# Side-chain changes in a minibinder against MutH

The target was the DNA mismatch repair protein MutH from Histophilus somni.

Target sequence: MTALTPPQHEAELLQRAKSIAGLTFAELAEELNLVVPPDLKRDKGWVGMLIETALGATAGSKAEQDFSHLGIELKTIPVNQQGYPLETTFVSLAPLAQNSGVTWHSSHVRYKLSKVLWIPIEGERQIPLAERHVGVPILWQPSSSQEQRLRQDWEELMDYIVLGKLTEITARIGEVLQLRPKGANSRALTKGIGKNGEIIDTLPLGFYLRKEFTAEILHDFLMD

Starting binder sequence: MVEERRRRREKLFDKHFELFKKLVKALYEKGLISRSDTLRLFFGFGIFIRKMAEAGIEDPNLVKFIASTLTGVSYEEVLKEAEKVEEEE

In silico complex, binder last:
Amino acid sequence: MTALTPPQHEAELLQRAKSIAGLTFAELAEELNLVVPPDLKRDKGWVGMLIETALGATAGSKAEQDFSHLGIELKTIPVNQQGYPLETTFVSLAPLAQNSGVTWHSSHVRYKLSKVLWIPIEGERQIPLAERHVGVPILWQPSSSQEQRLRQDWEELMDYIVLGKLTEITARIGEVLQLRPKGANSRALTKGIGKNGEIIDTLPLGFYLRKEFTAEILHDFLMD
Amino acid sequence: MVEERRRRREKLFDKHFELFKKLVKALYEKGLISRSDTLRLFFGFGIFIRKMAEAGIEDPNLVKFIASTLTGVSYEEVLKEAEKVEEEE
Repeated sequence: MTALTPPQHEAELLQRAKSIAGLTFAELAEELNLVVPPDLKRDKGWVGMLIETALGATAGSKAEQDFSHLGIELKTIPVNQQGYPLETTFVSLAPLAQNSGVTWHSSHVRYKLSKVLWIPIEGERQIPLAERHVGVPILWQPSSSQEQRLRQDWEELMDYIVLGKLTEITARIGEVLQLRPKGANSRALTKGIGKNGEIIDTLPLGFYLRKEFTAEILHDFLMD
Repeated sequence: MVEERRRRREKLFDKHFELFKKLVKALYEKGLISRSDTLRLFFGFGIFIRKMAEAGIEDPNLVKFIASTLTGVSYEEVLKEAEKVEEEE
């Protein structure tokens, strides 16, 4: 396994990202002395790890940006054959308790989305993992309009959380940002606010971007 | 060498990508390609650049051929739009 040093500058990060565009996962793994698993059933994070390794991101906690010294978050976007996102995009865990004084400007959502390097990847299940390609890198910051829409959704969703309305939250709430359960087979509980203001045990929730919003990001990049 | 191959891909990418974006925008604005076509082009450009770098091809008209091939817009139509885009620079 070849461990790259973190890129020292935004330009260096982009150069690395351009150099892997169009490679298959097998080609990229070979360059890094990594083994491609047969599928993702037991290796669900493997693609993320592949791209992180290729670009010199530090392994570790998801609370910080992948390139925190540059202020840049790394996100992969699995897309279909037409280039449309296949999945929502995880942003951060929702603060279900101990959230007094949290504002949009202090939020992890704003922090994580302040500058993002998007790496589209082929995600169609009929394409063998080794044969899937890495796409063109997109360095993105939200426009004023995009940030306002993100802020409006964040504030609406946080109102449900702080008012103890966890059971009223559905994936349909929010234009571009939504709340969804976070965890794979997790029985881990976290603290939240119940309907009477009491602290309860509840399942973790995460903030996710809708597929339509990430599709907008991809389209806007090409039209810029 | 891995590093040399990476530099070649990066060089070819940088040479053509900005013209490619301008061309895609022009084709979309004239209604010659759909929004779905623009999304599809993310992978097409990168894959073609990798193939061309591997083959050692540095044709200055590469981006026009890529656009025609990926969109299905005739090469003649692509050339017309490319001339307009190049004249603006």

All structures and binding outcomes described here were computed, and none was measured in an experiment.

## Helix 1 and the interface rim

The first variant put asparagine in place of Arg6 and lysine in place of Asp14, binder residues that had formed salt bridges with the target's Glu31 and Lys18, respectively. It was predicted to bind much worse. Both bridges disappeared, as did one from binder Arg9 to target Glu31. Placing a positive charge near the target's Lys18 probably added repulsion.

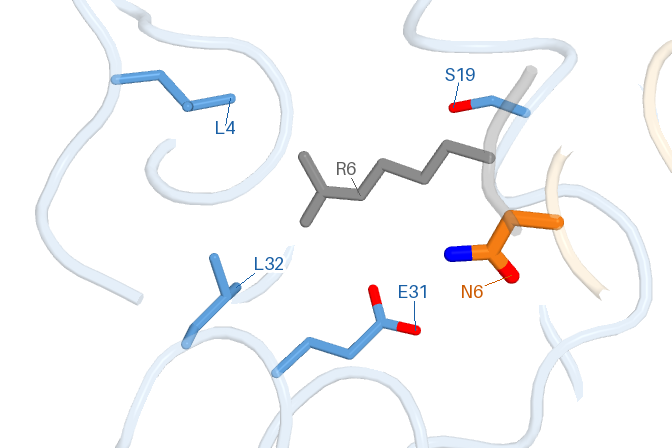
Asparagine (orange) in place of Arg6 (gray), with target residues including Ser19 and Glu31 in blue. These views use one predicted model apiece and draw its polar contacts as dashes; only those that persist from model to model count as bonds in the text.

Again from the starting design came serine in place of Glu10, glutamate in place of Lys21, serine in place of Ile47 and glutamine in place of Arg50. The old residues' target partners included Gln15, Phe221, His133 and Glu27, in that order. This variant was expected to be a weaker binder. Its Gln50 traded a salt bridge for hydrogen bonds to the target backbone, while its Glu21 and Ser47 only grazed the surface. The new bonds apparently could not offset the scattered losses.

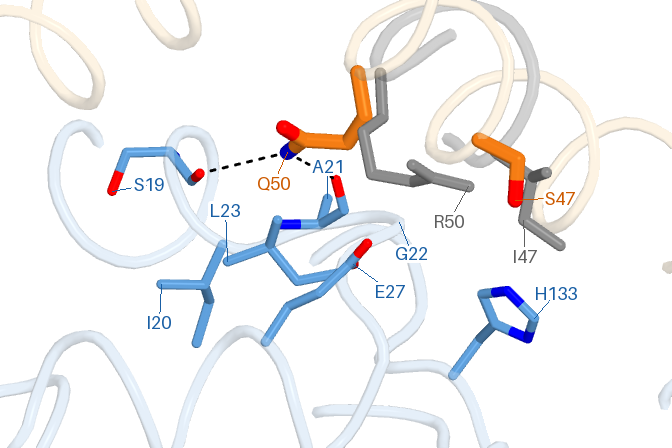
Glutamine in place of Arg50 and serine in place of Ile47, near target Ala21, Glu27 and His133.

Another variant had alanine in place of Arg6, leucine in place of Glu10, asparagine in place of Asp14 and phenylalanine in place of Arg35. The originals had met the target's Glu31, Gln15, Lys18 and His219, respectively. These changes were expected to enhance affinity and gave the best design so far. Binder Phe35 lay against target Ala215 and His219, and binder Leu10 against target Gln15 and Lys18. Added nonpolar packing may have outweighed the salt bridges given up at positions 6 and 14, though no single change could be credited.

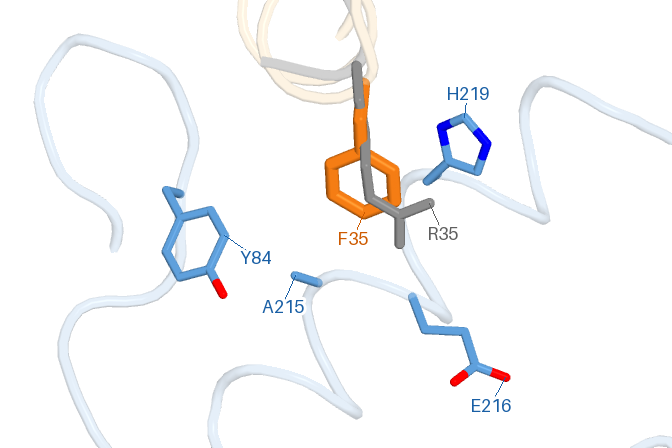
Phenylalanine in place of Arg35, beside target Ala215 and His219.

## Helix 2 and the hydrophobic center

On that new background, isoleucine went in place of Leu10, which had touched target Gln15 and Lys18, and lysine in place of Leu39, which had nestled among target Gly83, Tyr84, Leu218 and His219. The variant was predicted to bind worse. Its Ile10 met target Gln15 and Ser19, and its Lys39 reached only target Gln82 and Gly83. A charged side chain was probably a poor match for the largely nonpolar site that leucine had filled.

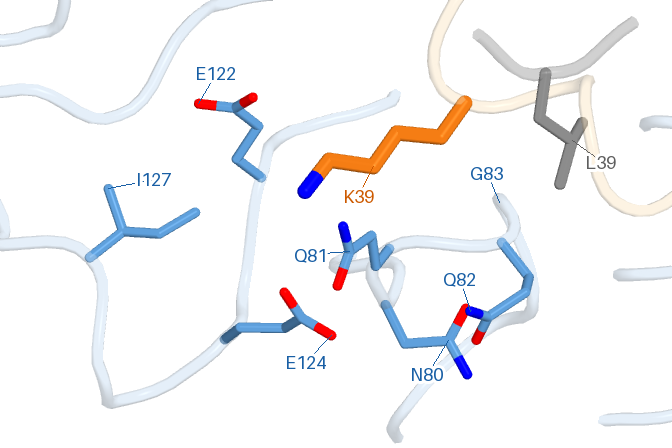
Lysine in place of Leu39 near target Gln82 and Gly83, with the old binder laid onto the new pose.

Next came methionine in place of Phe13, glutamate in place of Lys25, isoleucine in place of Phe35 and tyrosine in place of Phe45. Binder Phe13 had covered target Lys18, Ala21 and Val136. The others had touched, in order, target Met223, Ala215 with His219, and, faintly, Val136. A much weaker binder was expected. Binder Met13 lost target Ala21, and binder Ile35 lost target Ala215, suggesting that the flat rings had covered these surfaces better.

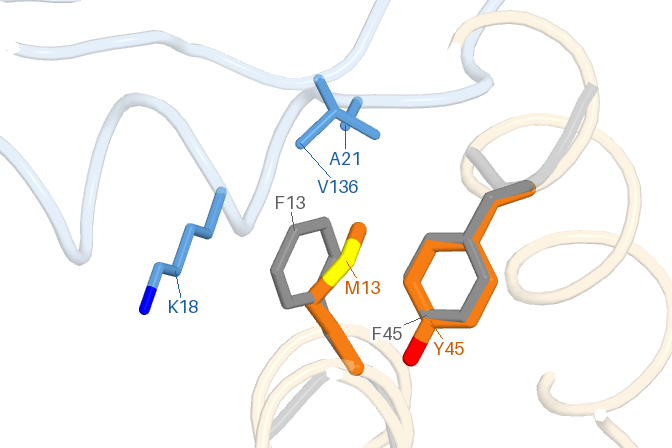
Methionine in place of Phe13 and tyrosine in place of Phe45, with target Lys18, Ala21 and Val136.

A further variant combined asparagine in place of Leu10, serine in place of Thr38, asparagine in place of Phe45 and lysine in place of Arg50. Their respective target contacts had included Gln15, His219, a slight touch on Val136, and Glu27. It was predicted to bind far worse. No reliable bound arrangement emerged, so contacts could not explain the result, although losing nonpolar bulk may have harmed packing or folding.

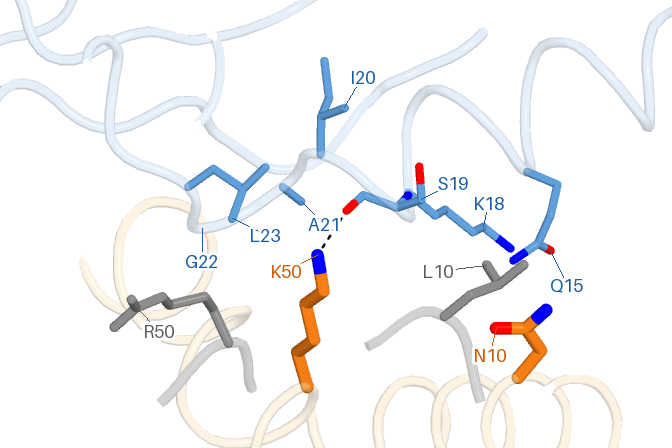
Lysine in place of Arg50 and asparagine in place of Leu10, with target Gln15, Lys18, Gly22 and Leu23.

Lysine in place of Phe13 was then tried with valine in place of Leu39, histidine in place of Arg40 and tyrosine in place of Phe42. Binder Arg40 had hydrogen-bonded to target Gln82, while the others had covered the target's hydrophobic surface around Val136 and Leu218. The changes were expected to reduce affinity greatly. The variant could not be placed with confidence, plausibly because burying a charge and a hydroxyl on that surface was costly.

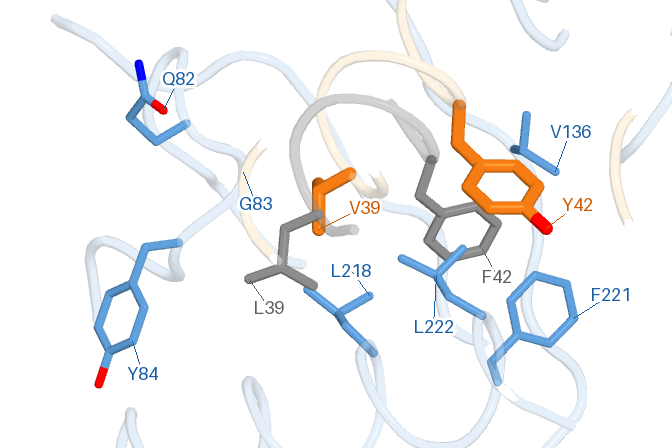
Tyrosine in place of Phe42 and valine in place of Leu39, with target Tyr84, Val136 and Leu218.

The following variant put leucine in place of Phe42, which had contacted target Val136, Ile138, Leu218, Phe221 and Leu222, and alanine in place of Val78, a helix 4 residue with no lasting target contact. It was predicted to bind better, and both changes were kept. Binder Leu42 retained all those partners except Ile138. Binder Phe20 now reached target Leu222, binder Phe43 reached target Val134, and binder Asn14 hydrogen-bonded to target Lys18. A smaller nonpolar residue may have let the helices settle closer, though Ala78 could also have contributed from within the binder.

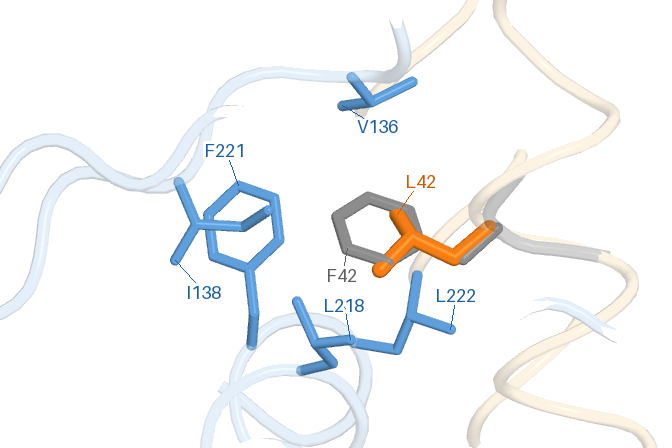
Leucine in place of Phe42, among target Val136, Ile138, Leu218, Phe221 and Leu222.

## Around the binder's Phe13

The best design so far then received tyrosine in place of Phe13, near target Ala21, with glutamate in place of Phe20 and glutamine in place of Lys21, both of which had leaned on target Leu222. The result was expected to be a much weaker binder. Its Tyr13 exchanged target Ala21 for Pro137, its Gln21 bonded to the backbone of target Phe221, and its Glu20 made no persistent contact. Greater polarity at both phenylalanine sites was a likely cause.

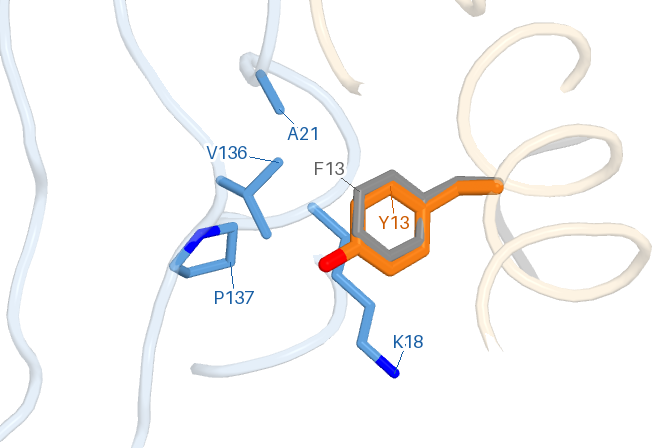
Tyrosine in place of Phe13, with target Lys18, Ala21, Val136 and Pro137.

Another set placed isoleucine in place of Glu3, tryptophan in place of Arg9, valine in place of Phe13 and isoleucine in place of Tyr28. The first had no regular partner, while the others' target contacts included Glu31, Val136 and His219, respectively. Binding was predicted to be far worse. Binder Trp9 could not keep arginine's salt bridge, binder Val13 touched only target Lys18, and binder Ile28 only target Met223. The shorter, branched side chains probably could not span what the rings had covered.

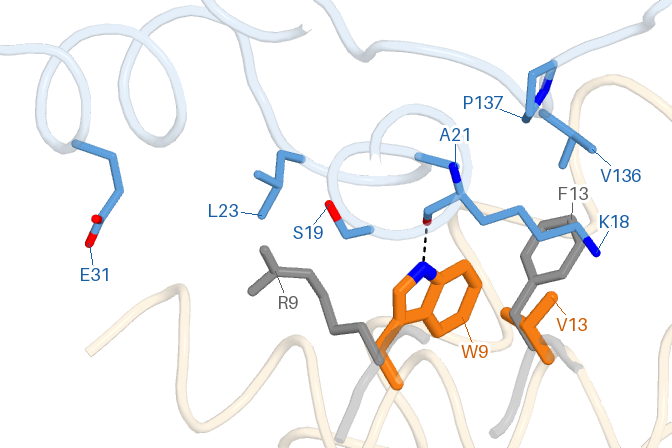
Tryptophan in place of Arg9 and valine in place of Phe13, with target Lys18, Glu31 and Val136.

Lysine in place of Phe13 returned, now with aspartate in place of Glu3, glutamate in place of Thr38 and lysine in place of Arg40. This removed the ring beside target Val136 and the side chains hydrogen-bonded to target His219 and Gln82. The combination was expected to reduce affinity sharply. As with the earlier Lys13 variant, no dependable complex was modelled, consistent with that binder position needing a nonpolar residue.

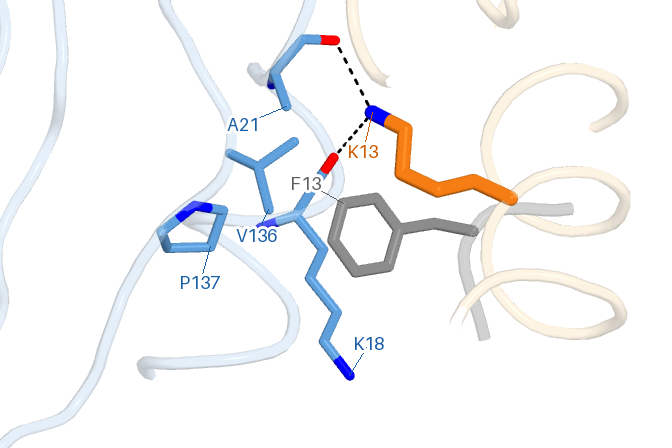
Lysine in place of Phe13, beside target Lys18, Ala21 and Val136.

The next variant carried lysine in place of Arg5, tyrosine in place of Phe13, threonine in place of Leu39 and arginine in place of Leu42. Binder Arg5 had no stable contact, the phenylalanine had touched target Ala21, and both leucines had pressed on target Leu218. It was predicted to bind much worse. Binder Tyr13 again lost Ala21 of the target, and binder Thr39 kept only target Gly83. Binder Arg42 bonded to the backbone of target Leu218, probably too little compensation for putting a charge among hydrophobic residues.

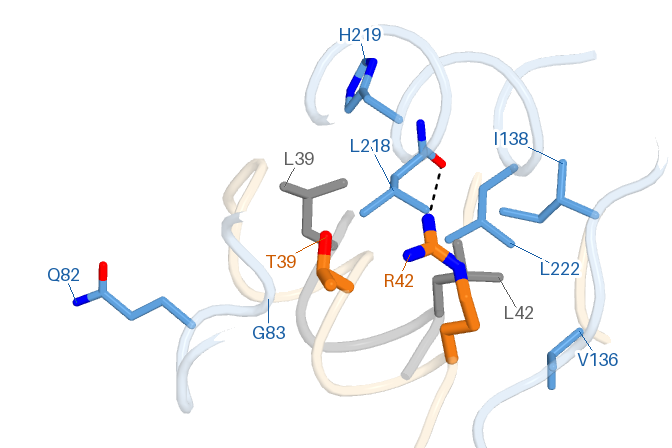
Arginine in place of Leu42 and threonine in place of Leu39, with target Gly83, Val136 and Leu218.

## Helix 2 and the target's Gln82 loop

Tyrosine in place of Leu10 came with phenylalanine in place of Tyr28, tyrosine in place of Phe43 and threonine in place of Arg50. The old residues had met, in order, target Gln15 and Lys18, His219 and Met223, a pocket including Val79, Pro120 and Ile121, and Gly22 and Glu27. Predicted binding was about the same, and the changes were not kept. Binder Tyr43 left much of the pocket but hydrogen-bonded to target Glu122, while binder Thr50 swapped a salt bridge for a bond to the backbone of target Ala21. Gains and losses may have cancelled.

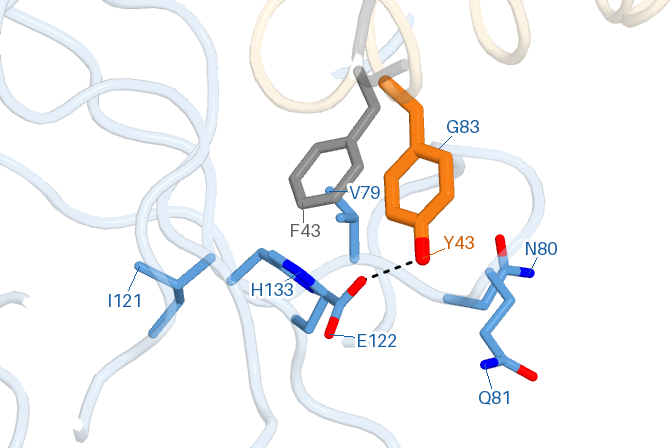
Tyrosine in place of Phe43, with target Val79, Gln81, Glu122 and His133.

Then came serine in place of Met1, leucine in place of Arg40 and valine in place of Ala67. Of these binder residues, only Arg40 had consistently touched the target, at Gln82. The variant was expected to be a stronger binder and became the best design so far. Its Leu40 preserved the packing and the backbone-to-backbone hydrogen bond with target Gln82, and its Leu42 gained target Ile138. A backbone bond needs no arginine, which may explain why leucine fitted, but the contacts did not show which change brought the gain.

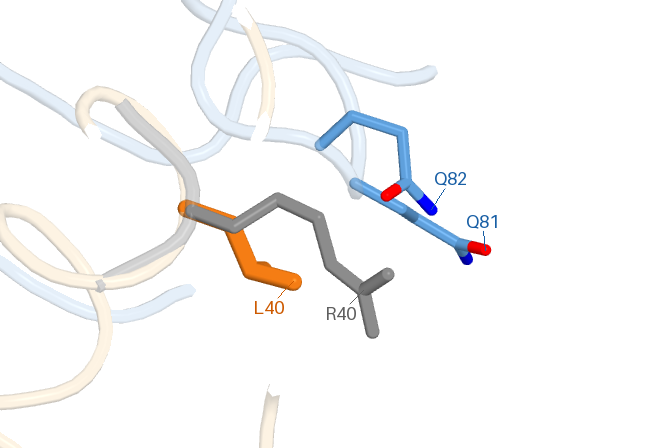
Leucine in place of Arg40, beside target Gln81 and Gln82.

That design received isoleucine in place of Phe17, leucine in place of Phe35, glutamate in place of Leu39 and glutamate in place of Leu42. Together the old residues had covered a target surface including Tyr84, Val136, Ala215, Leu218 and Phe221. The variant was predicted to bind far worse. Its position on the target was uncertain, most likely because carboxylates are costly to strip of water against a nonpolar surface.

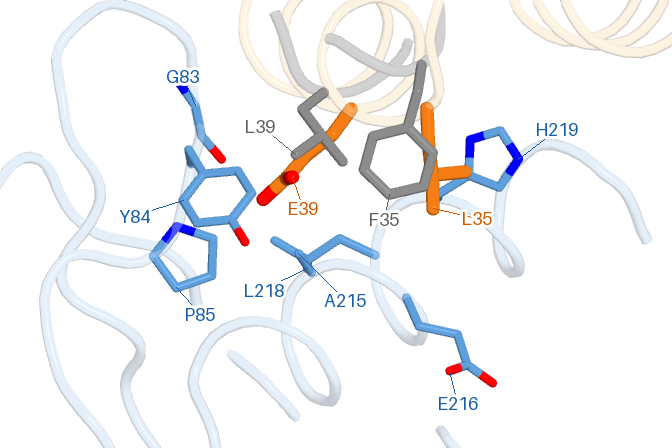
Glutamate in place of Leu39 and leucine in place of Phe35 near target Tyr84, Ala215 and His219, with the variant laid onto the earlier design's pose.

## The whole interface

The best design overall carried Ser1, Ala6, Leu10, Asn14, Phe35, Leu40, Leu42, Val67 and Ala78, and was predicted to bind far better than the starting design.

Final binder sequence: SVEERARRRLKLFNKHFELFKKLVKALYEKGLISFSDTLLLLFGFGIFIRKMAEAGIEDPNLVKFIVSTLTGVSYEEALKEAEKVEEEE

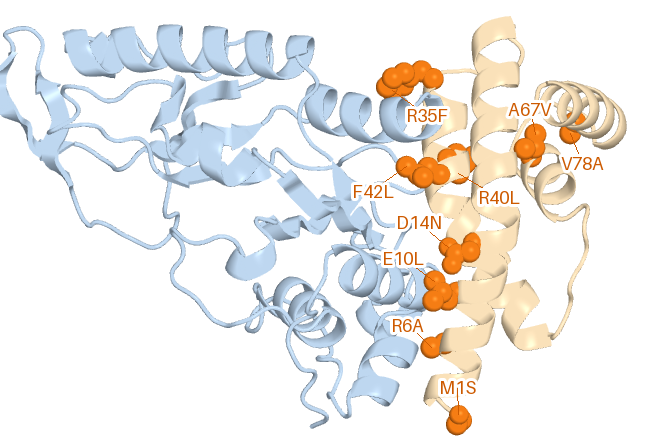
The final complex, with the target pale blue, the binder pale orange and side chains that differ from the start as orange spheres.

The predictions favored a nonpolar binder face over the target's Val136, Leu218, Phe221 and Leu222. On the binder, that meant phenylalanines at 13, 17 and 20 and leucines at 39 and 42, flanked by aromatic rings at 28, 35 and 43 and leucines at 10 and 40. The best design also kept polar links from binder Arg9 to target Glu31, from binder Thr38 to target His219, and from the backbone of binder Leu40 to target Gln82.

Because changes came in groups, these preferences remain inferences. The predictions favored avoiding a positive charge at binder position 14, any of the tested replacements for binder Phe13, and polar or charged side chains at binder positions 39 and 42.